# Mutations at the interface of a minibinder and a bacterial exonuclease domain

The target was a bacterial exonuclease domain-containing protein, of which the sequence used may represent one domain. Its binding site comprised a β-strand, neighbouring helices and adjoining loops, and was occupied by a 63-residue minibinder.

Target sequence: MKFSFNSVCIDIETTDISSEIGSIIQIGAIFLNDEFEEIDSFSTYIFPLDSHRNQKAMAVNKISEDILSHSPTLSEALELFENFVFQKKENKKNRLAAWGAYFDIPFLRAQYKKINRDWPFGHKSIDLKSIATWELSKRNIPLNGGVEKALRYLNLEFEGRQHDALADIKNSVRILKKIAAQEKLKTGWNT

Starting binder: MADTPTIRLPRAAAERAVAEARARGYRVLPFLWGPDPPDELVLIRTPEGDYIIDILTEEDLAQ

Backbone model:
């Protein structure tokens, strides 16, 4: 694979699914070069903007109040994240990506707006889940689940620990790379 | 970040240094950074400048 851009694949944890009332409390990121190869990773917990907690969301993410109380503020965490994204001078743009980008990207944008911080990323993004859904549907495999179910369809085992913030991102990347490798072998036409 | 001075410490020493930094009122920013597996880092912001604590793992110490 060769792209005209680098991809920064993110995963967030939040206190609610609603970006209107929820706060981001963790961000993980993997930097993928223009060949879709992982070259770096980043993660931080984030002190939430307020005391709102959706119990179901907190039960899923399992992030303790003790961890949050010792975490960077949103402004500090976004500074670290932006340094990670822009760590190298580059001749190609960095695009945000995610598994389910229709959730992560708008939520992150809402957090920037809440603290009046300028959005430094472009408007284009990549949804890895939509790509995987399309490619598996061409094989008559309806993807009705997340990363773990897609891995099972591709005869891959989940690598790393479940509940590791970066493990989900890495495995979602493995799904896309596996699909691309299988399509290359199937066609036999590569120039 | 590439030019930020880095001090490598075992976990117990890193926790003491972090506690001291917090007691002095310095900003303490924990995060992970690096290729898989990433390093466990803590950025300490002081009036004189920033520095990073790189928390050594048991694997690091076994070498």
């Amino acid at each position: 694979m060769k792209f005209s851009f680098n991809s920064v694949c993110i995963d967030i944890e939040t206190t609610d699914i609603s970006s209107e009332i929820g706060s981001i409390i963790q961000i993980g990121a993997i930097f993928l070069n223009d060949e879709f190869e992982e070259i770096d990773s980043f993660s931080t917990y984030i002190f939430p903007l307020d005391s709102h907690r959706n119990q179901k969301a907190m039960a899923v993410n399992k992030i303790s109040e003790d961890i949050l109380s010792h975490s960077p503020t949103l402004s500090e965490a976004l500074e670290l994240f932006e340094n990670f994204v822009f760590q190298k001078k580059e001749n190609k743009k960095n695009r945000l990506a995610a598994w389910g980008a229709y959730f992560d990207i708008p939520f992150l944008r809402a957090q920037y707006k809440k603290i009046n911080r300028d959005w430094p990323f472009g408007h284009k993004s990549i949804d890895l889940k939509s790509i995987a859904t399309w490619e598996l549907s061409k094989r008559n495999i309806p993807l009705n689940g997340g990363v773990e179910k897609a891995l099972r369809y591709l005869n891959l085992e989940f690598e790393g620990r479940q509940h590791d913030a970066l493990a989900d991102i890495k495995n979602s990347v493995r799904i896309l790379k596996k699909i691309a490798a299988q399509e290359k072998l199937k066609t036999g036409w590569n120039t | 970040m590439a030019d930020t001075p880095t001090i490598r410490l075992p976990r117990a020493a890193a926790e003491r240094a972090v506690a001291e930094a917090r007691a002095r009122g310095y900003r303490v920013l924990p995060f992970l950074w690096g290729p898989d597996p990433p390093d466990e880092l803590v950025l300490i912001r002081t009036p004189e400048g920033d520095y990073i604590i790189d928390i050594l793992t048991e694997e690091d110490l076994a070498q």

All structures and effects described here came from computational prediction, and none was confirmed by experiment. Each variant was made from the best design so far, termed the working design, and compared with it.

## The paired strands and their flanks

Gly34Gln underperformed the starting design in silico by a wide margin. Gly34, in the binder's second strand, had hydrogen-bonded through its backbone to the target's Asp40 and Ser41, but the variant could not be placed reliably. Glycine's small size and conformational freedom may have suited this close approach.

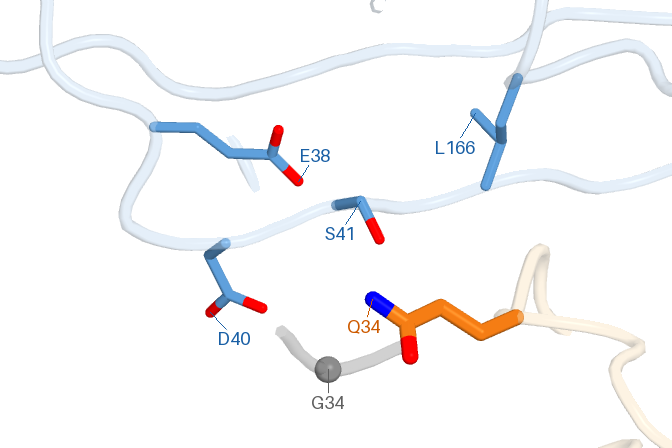
Gly34Gln overlaid on the earlier pose near target Glu38, Asp40, Ser41 and Leu166, with the old side chain gray, the new one orange and target residues blue. In every panel, a dashed line is a polar contact in that particular model; a bond that most other predictions lack is treated as absent in the text.

Pro35Asn, in the following loop, also underperformed severely. The proline had only grazed the target's Ile39, Asp40 and Ser41, yet its replacement left the binding mode uncertain. Such light contacts did not explain the loss.

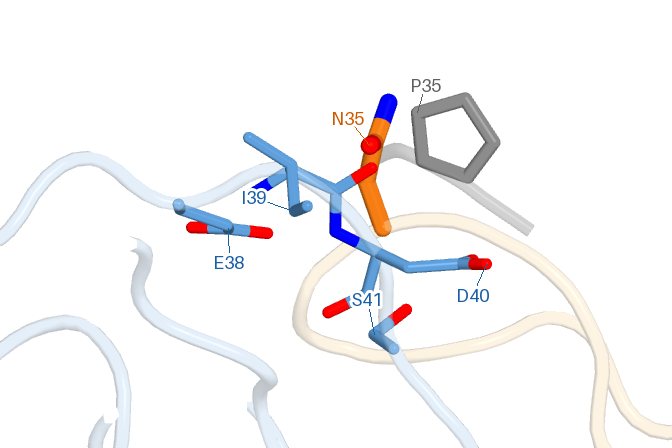
Pro35Asn overlaid on the earlier pose, with target Glu38, Ile39, Asp40 and Ser41.

With Arg45Tyr, the binder heavily underperformed in silico. Arg45, on its third strand, had formed a salt bridge with Glu79 on a target helix, whereas tyrosine found no lasting contact. A neutral ring presumably could not stand in for the positive charge.

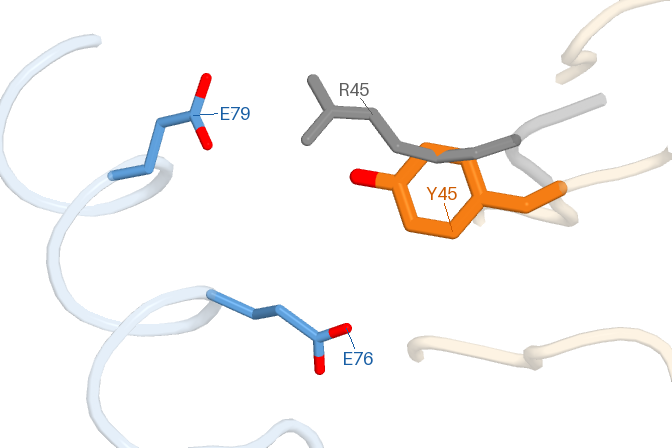
Arg45Tyr with target Glu76 and Glu79.

## The binder's loop and the hydrophobic patch

Pro35His outperformed the starting design in silico and became the working design. Where proline had brushed the target strand, histidine packed against the target's Glu38 and Ile39. Its polar ring may have suited this partly acidic, partly hydrophobic surface, although the contacts alone did not establish the cause.

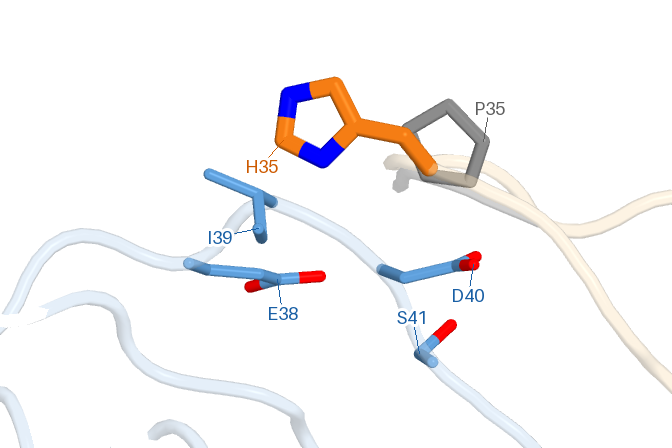
Pro35His with target Glu38, Ile39, Asp40 and Ser41.

His35Phe underperformed the new working design substantially. Phenylalanine still lay against the target's Glu38 but no longer packed with Ile39, and the binder's Trp33 lost its packing against target Asn83. The larger, wholly nonpolar ring may have shifted the neighbouring strand.

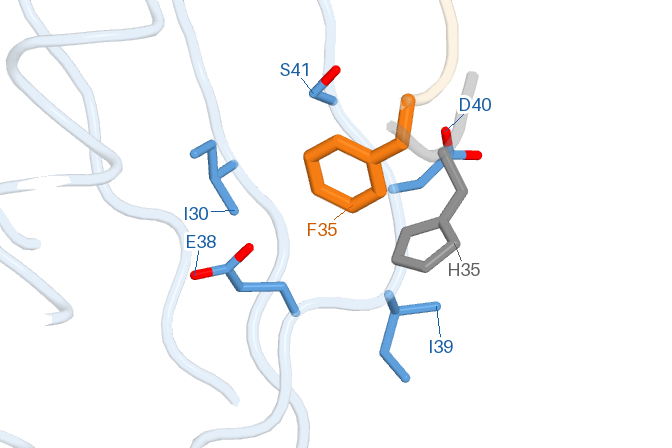
His35Phe with target Ile30, Glu38, Ile39, Asp40 and Ser41.

Leu43Ile, in the binder's third strand, performed on a par with the working design and was not retained. Both isomers lay at the fringe of the target's Leu80. The binder's Met1 lost its packing against target Leu80 and Asn83, suggesting that this terminal contact mattered little.

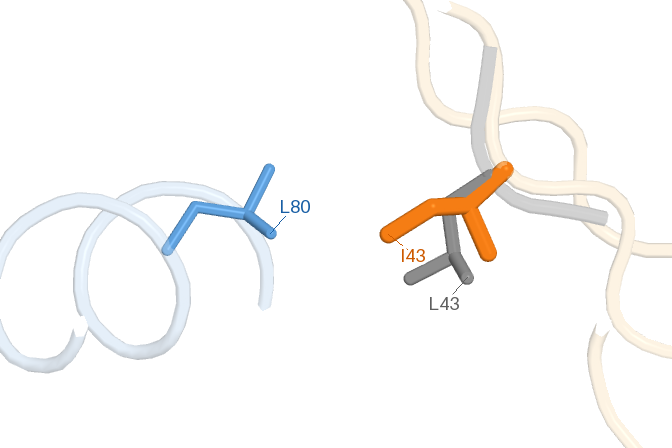
Leu43Ile with target Leu80.

His35Ser likewise made no appreciable difference in silico, and histidine stayed. Serine gave up the packing against target Glu38 and Ile39 and merely skimmed Ile39, Asp40 and Ser41. That packing was therefore unlikely to be the whole explanation for histidine's advantage over proline.

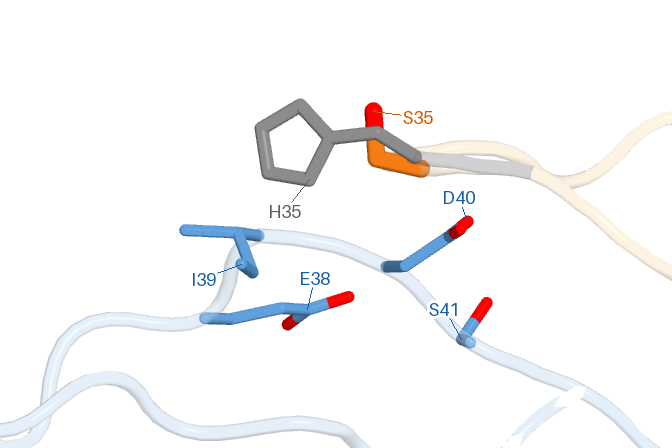
His35Ser with target Glu38, Ile39, Asp40 and Ser41.

Phe31Trp underperformed drastically. From the binder's second strand, Phe31 had nestled against the target's Phe42 and Leu80, a hydrophobic patch spanning strand and helix. With tryptophan, no dependable arrangement of the complex emerged, perhaps because the bulkier indole did not fit the same space.

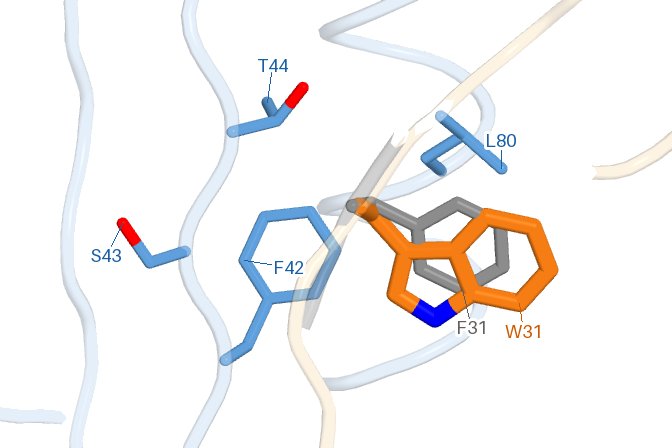
Phe31Trp with target Phe42, Ser43, Thr44 and Leu80.

## The turn into the third strand

Pro38Gln underperformed in silico by a large margin. This binder loop residue had made only glancing contact with the target's Ser41 and Leu166, yet the variant's placement was uncertain. Proline restricts the backbone, so its contribution may have lain in shaping the loop.

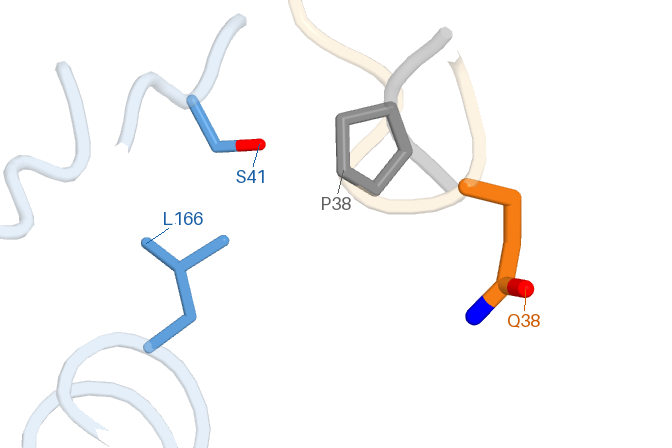
Pro38Gln overlaid on the earlier pose, with target Ser41 and Leu166.

Asp36Leu, in the same loop, also greatly underperformed and gave no trustworthy model of the complex. The aspartate had formed a salt bridge with target Lys170 while lying near the like-charged Glu38. Any relief of that repulsion was apparently outweighed by losing the bridge, or by placing a hydrophobic residue in charged surroundings.

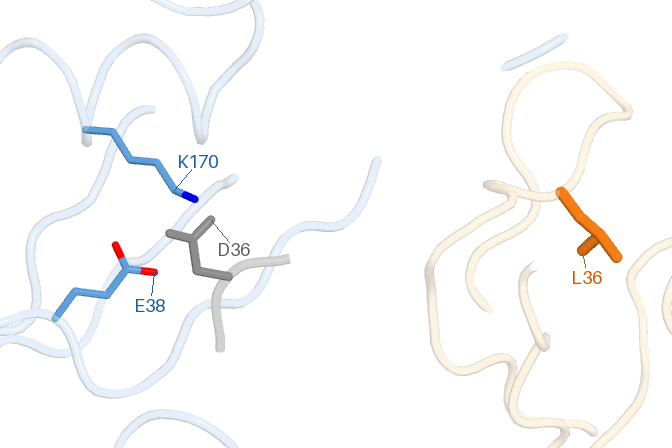
Asp36Leu overlaid on the earlier pose, with target Glu38 and Lys170.

Asp39Arg outperformed the working design in silico and was carried forward alongside Pro35His. Neither residue, at the start of the binder's third strand, made persistent contact with the target, so direct interactions did not account for the gain. The charge reversal may have made the acidic binder more compatible with a site bearing several carboxylates.

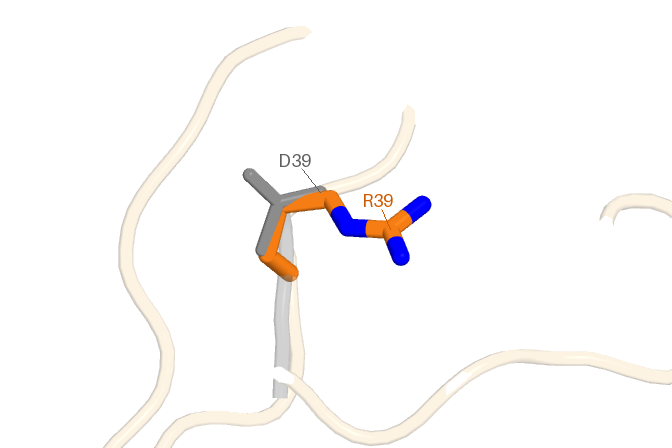
Asp39Arg, with no target residue close enough to be drawn.

## Along the second strand

Arg27Glu markedly underperformed the updated working design. The binder's Arg27 had formed a salt bridge with Glu76 on the target helix, and the variant could not be positioned with confidence. The mutation probably both removed an attraction and set like charges against each other.

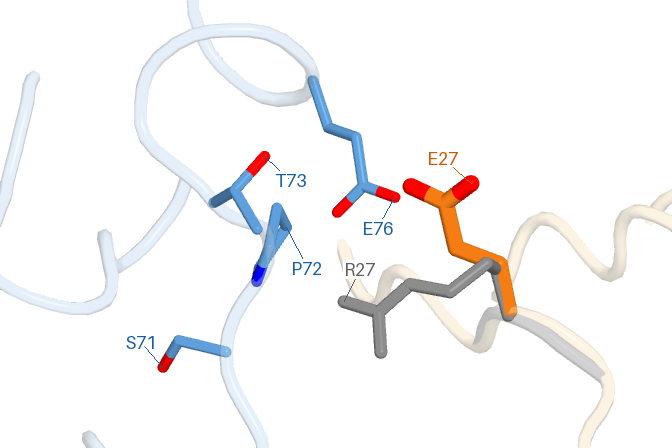
Arg27Glu overlaid on the earlier pose, with target Ser71, Pro72, Thr73 and Glu76.

Leu32Lys left performance in silico essentially unchanged and was not adopted. Leucine's packing against target Ser43 disappeared, but the hydrogen bond between the two backbones survived. This binder position appeared to contribute chiefly through its main chain.

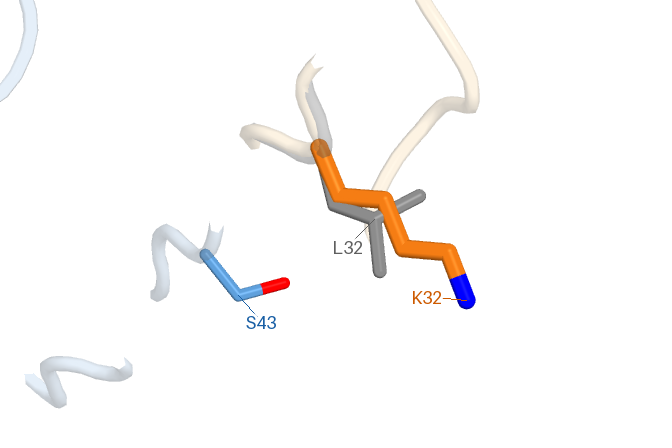
Leu32Lys with target Ser43.

His35Ser, now made with Arg39 present in the binder, again matched the working design without displacing it. Histidine's packing against target Glu38 and Ile39 gave way to faint contact with those residues, Asp40 and Ser41. A small polar side chain was thus tolerated in both backgrounds.

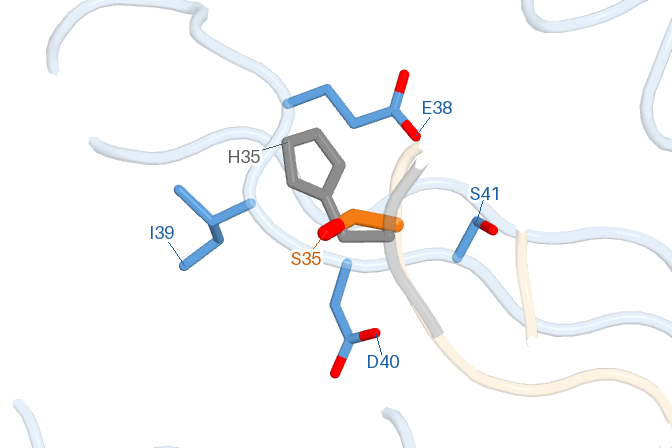
His35Ser with target Glu38, Ile39, Asp40 and Ser41.

Leu32Met performed comparably to the working design, which kept its leucine. Like lysine, methionine preserved the backbone bond to target Ser43 without packing against it. The binder's His35 gained packing against target Asp40, to no evident benefit.

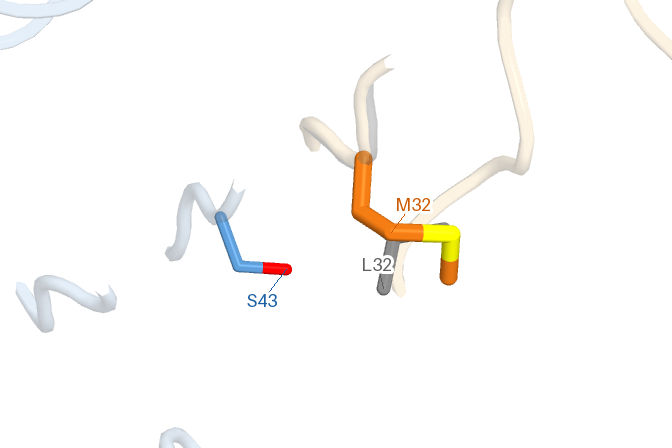
Leu32Met with target Ser43.

Gly34Arg underperformed in silico. The backbone hydrogen bonds to target Asp40 and Ser41 persisted, and the backbone of the binder's His35 gained one to Asp40, so the contacts did not explain the decline. Together with the glutamine variant, the result suggested that a long side chain here imposed crowding or backbone strain.

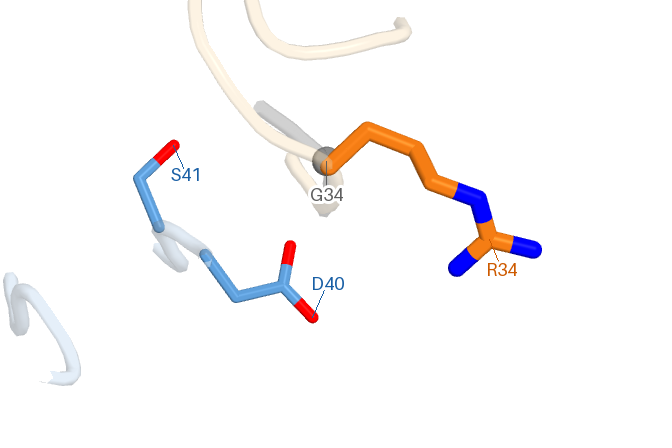
Gly34Arg with target Asp40 and Ser41.

Arg27Tyr underperformed by a wide margin. Tyrosine scarcely reached the target's Glu76, and the salt bridge was lost. Since a neutral residue fared badly here, as an acidic one had, the position probably needed a positive charge and not simply the absence of repulsion.

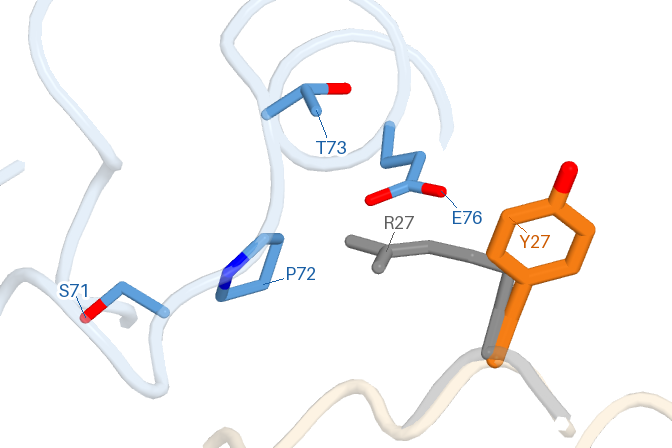
Arg27Tyr with target Ser71, Pro72, Thr73 and Glu76.

## The interface as a whole

The best design carried Pro35His + Asp39Arg. It far outperformed the starting design in silico, and its interface was predicted with confidence.

Final binder: MADTPTIRLPRAAAERAVAEARARGYRVLPFLWGHDPPRELVLIRTPEGDYIIDILTEEDLAQ

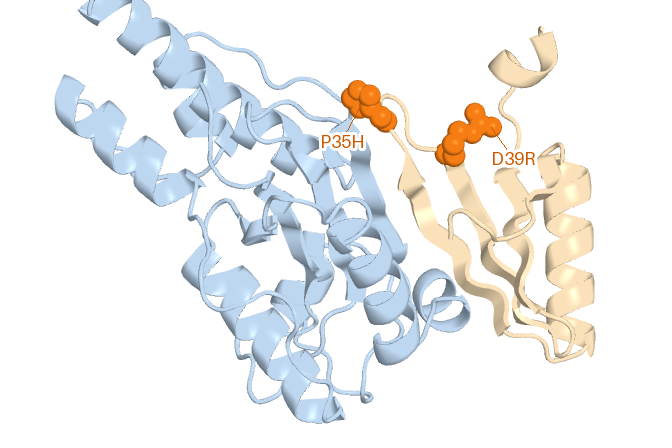
The final complex, with the target pale blue, the binder pale orange and the side chains that differ from the start shown as orange spheres.

The predictions favored a binder that paired its second strand with the target's strand, using the backbones of Pro30, Leu32 and Gly34 to bond with target Thr44, Ser43, Ser41 and Asp40. Binder position 34 was best left as glycine, whereas position 32 accepted leucine, lysine or methionine. Beside this pairing, the target's Phe42 and Leu80 suited phenylalanine at binder position 31, but not the larger tryptophan. Other contacts were present but never tested by mutation: the binder's Trp33 bonded to target Asp40 and packed against Phe42, Asn83, Phe84 and Gln87, its Leu29 covered Pro72, Glu76 and Leu80, and its Arg22 engaged His70.

On the target helix, Glu76 and Glu79 favored positive partners, supplied by the binder's Arg27 and Arg45. Arginine was also preferred to aspartate at binder position 39, despite making no stable contact. In the binder's loop, the predictions favored histidine or serine at position 35, proline over glutamine at 38 and aspartate over leucine at 36, although the bridge from Asp36 to target Lys170 was not seen in the final model. The changes to avoid were added bulk at binder positions 31 and 34, asparagine or phenylalanine at 35, and loss of the positive charges facing the target's helical glutamates.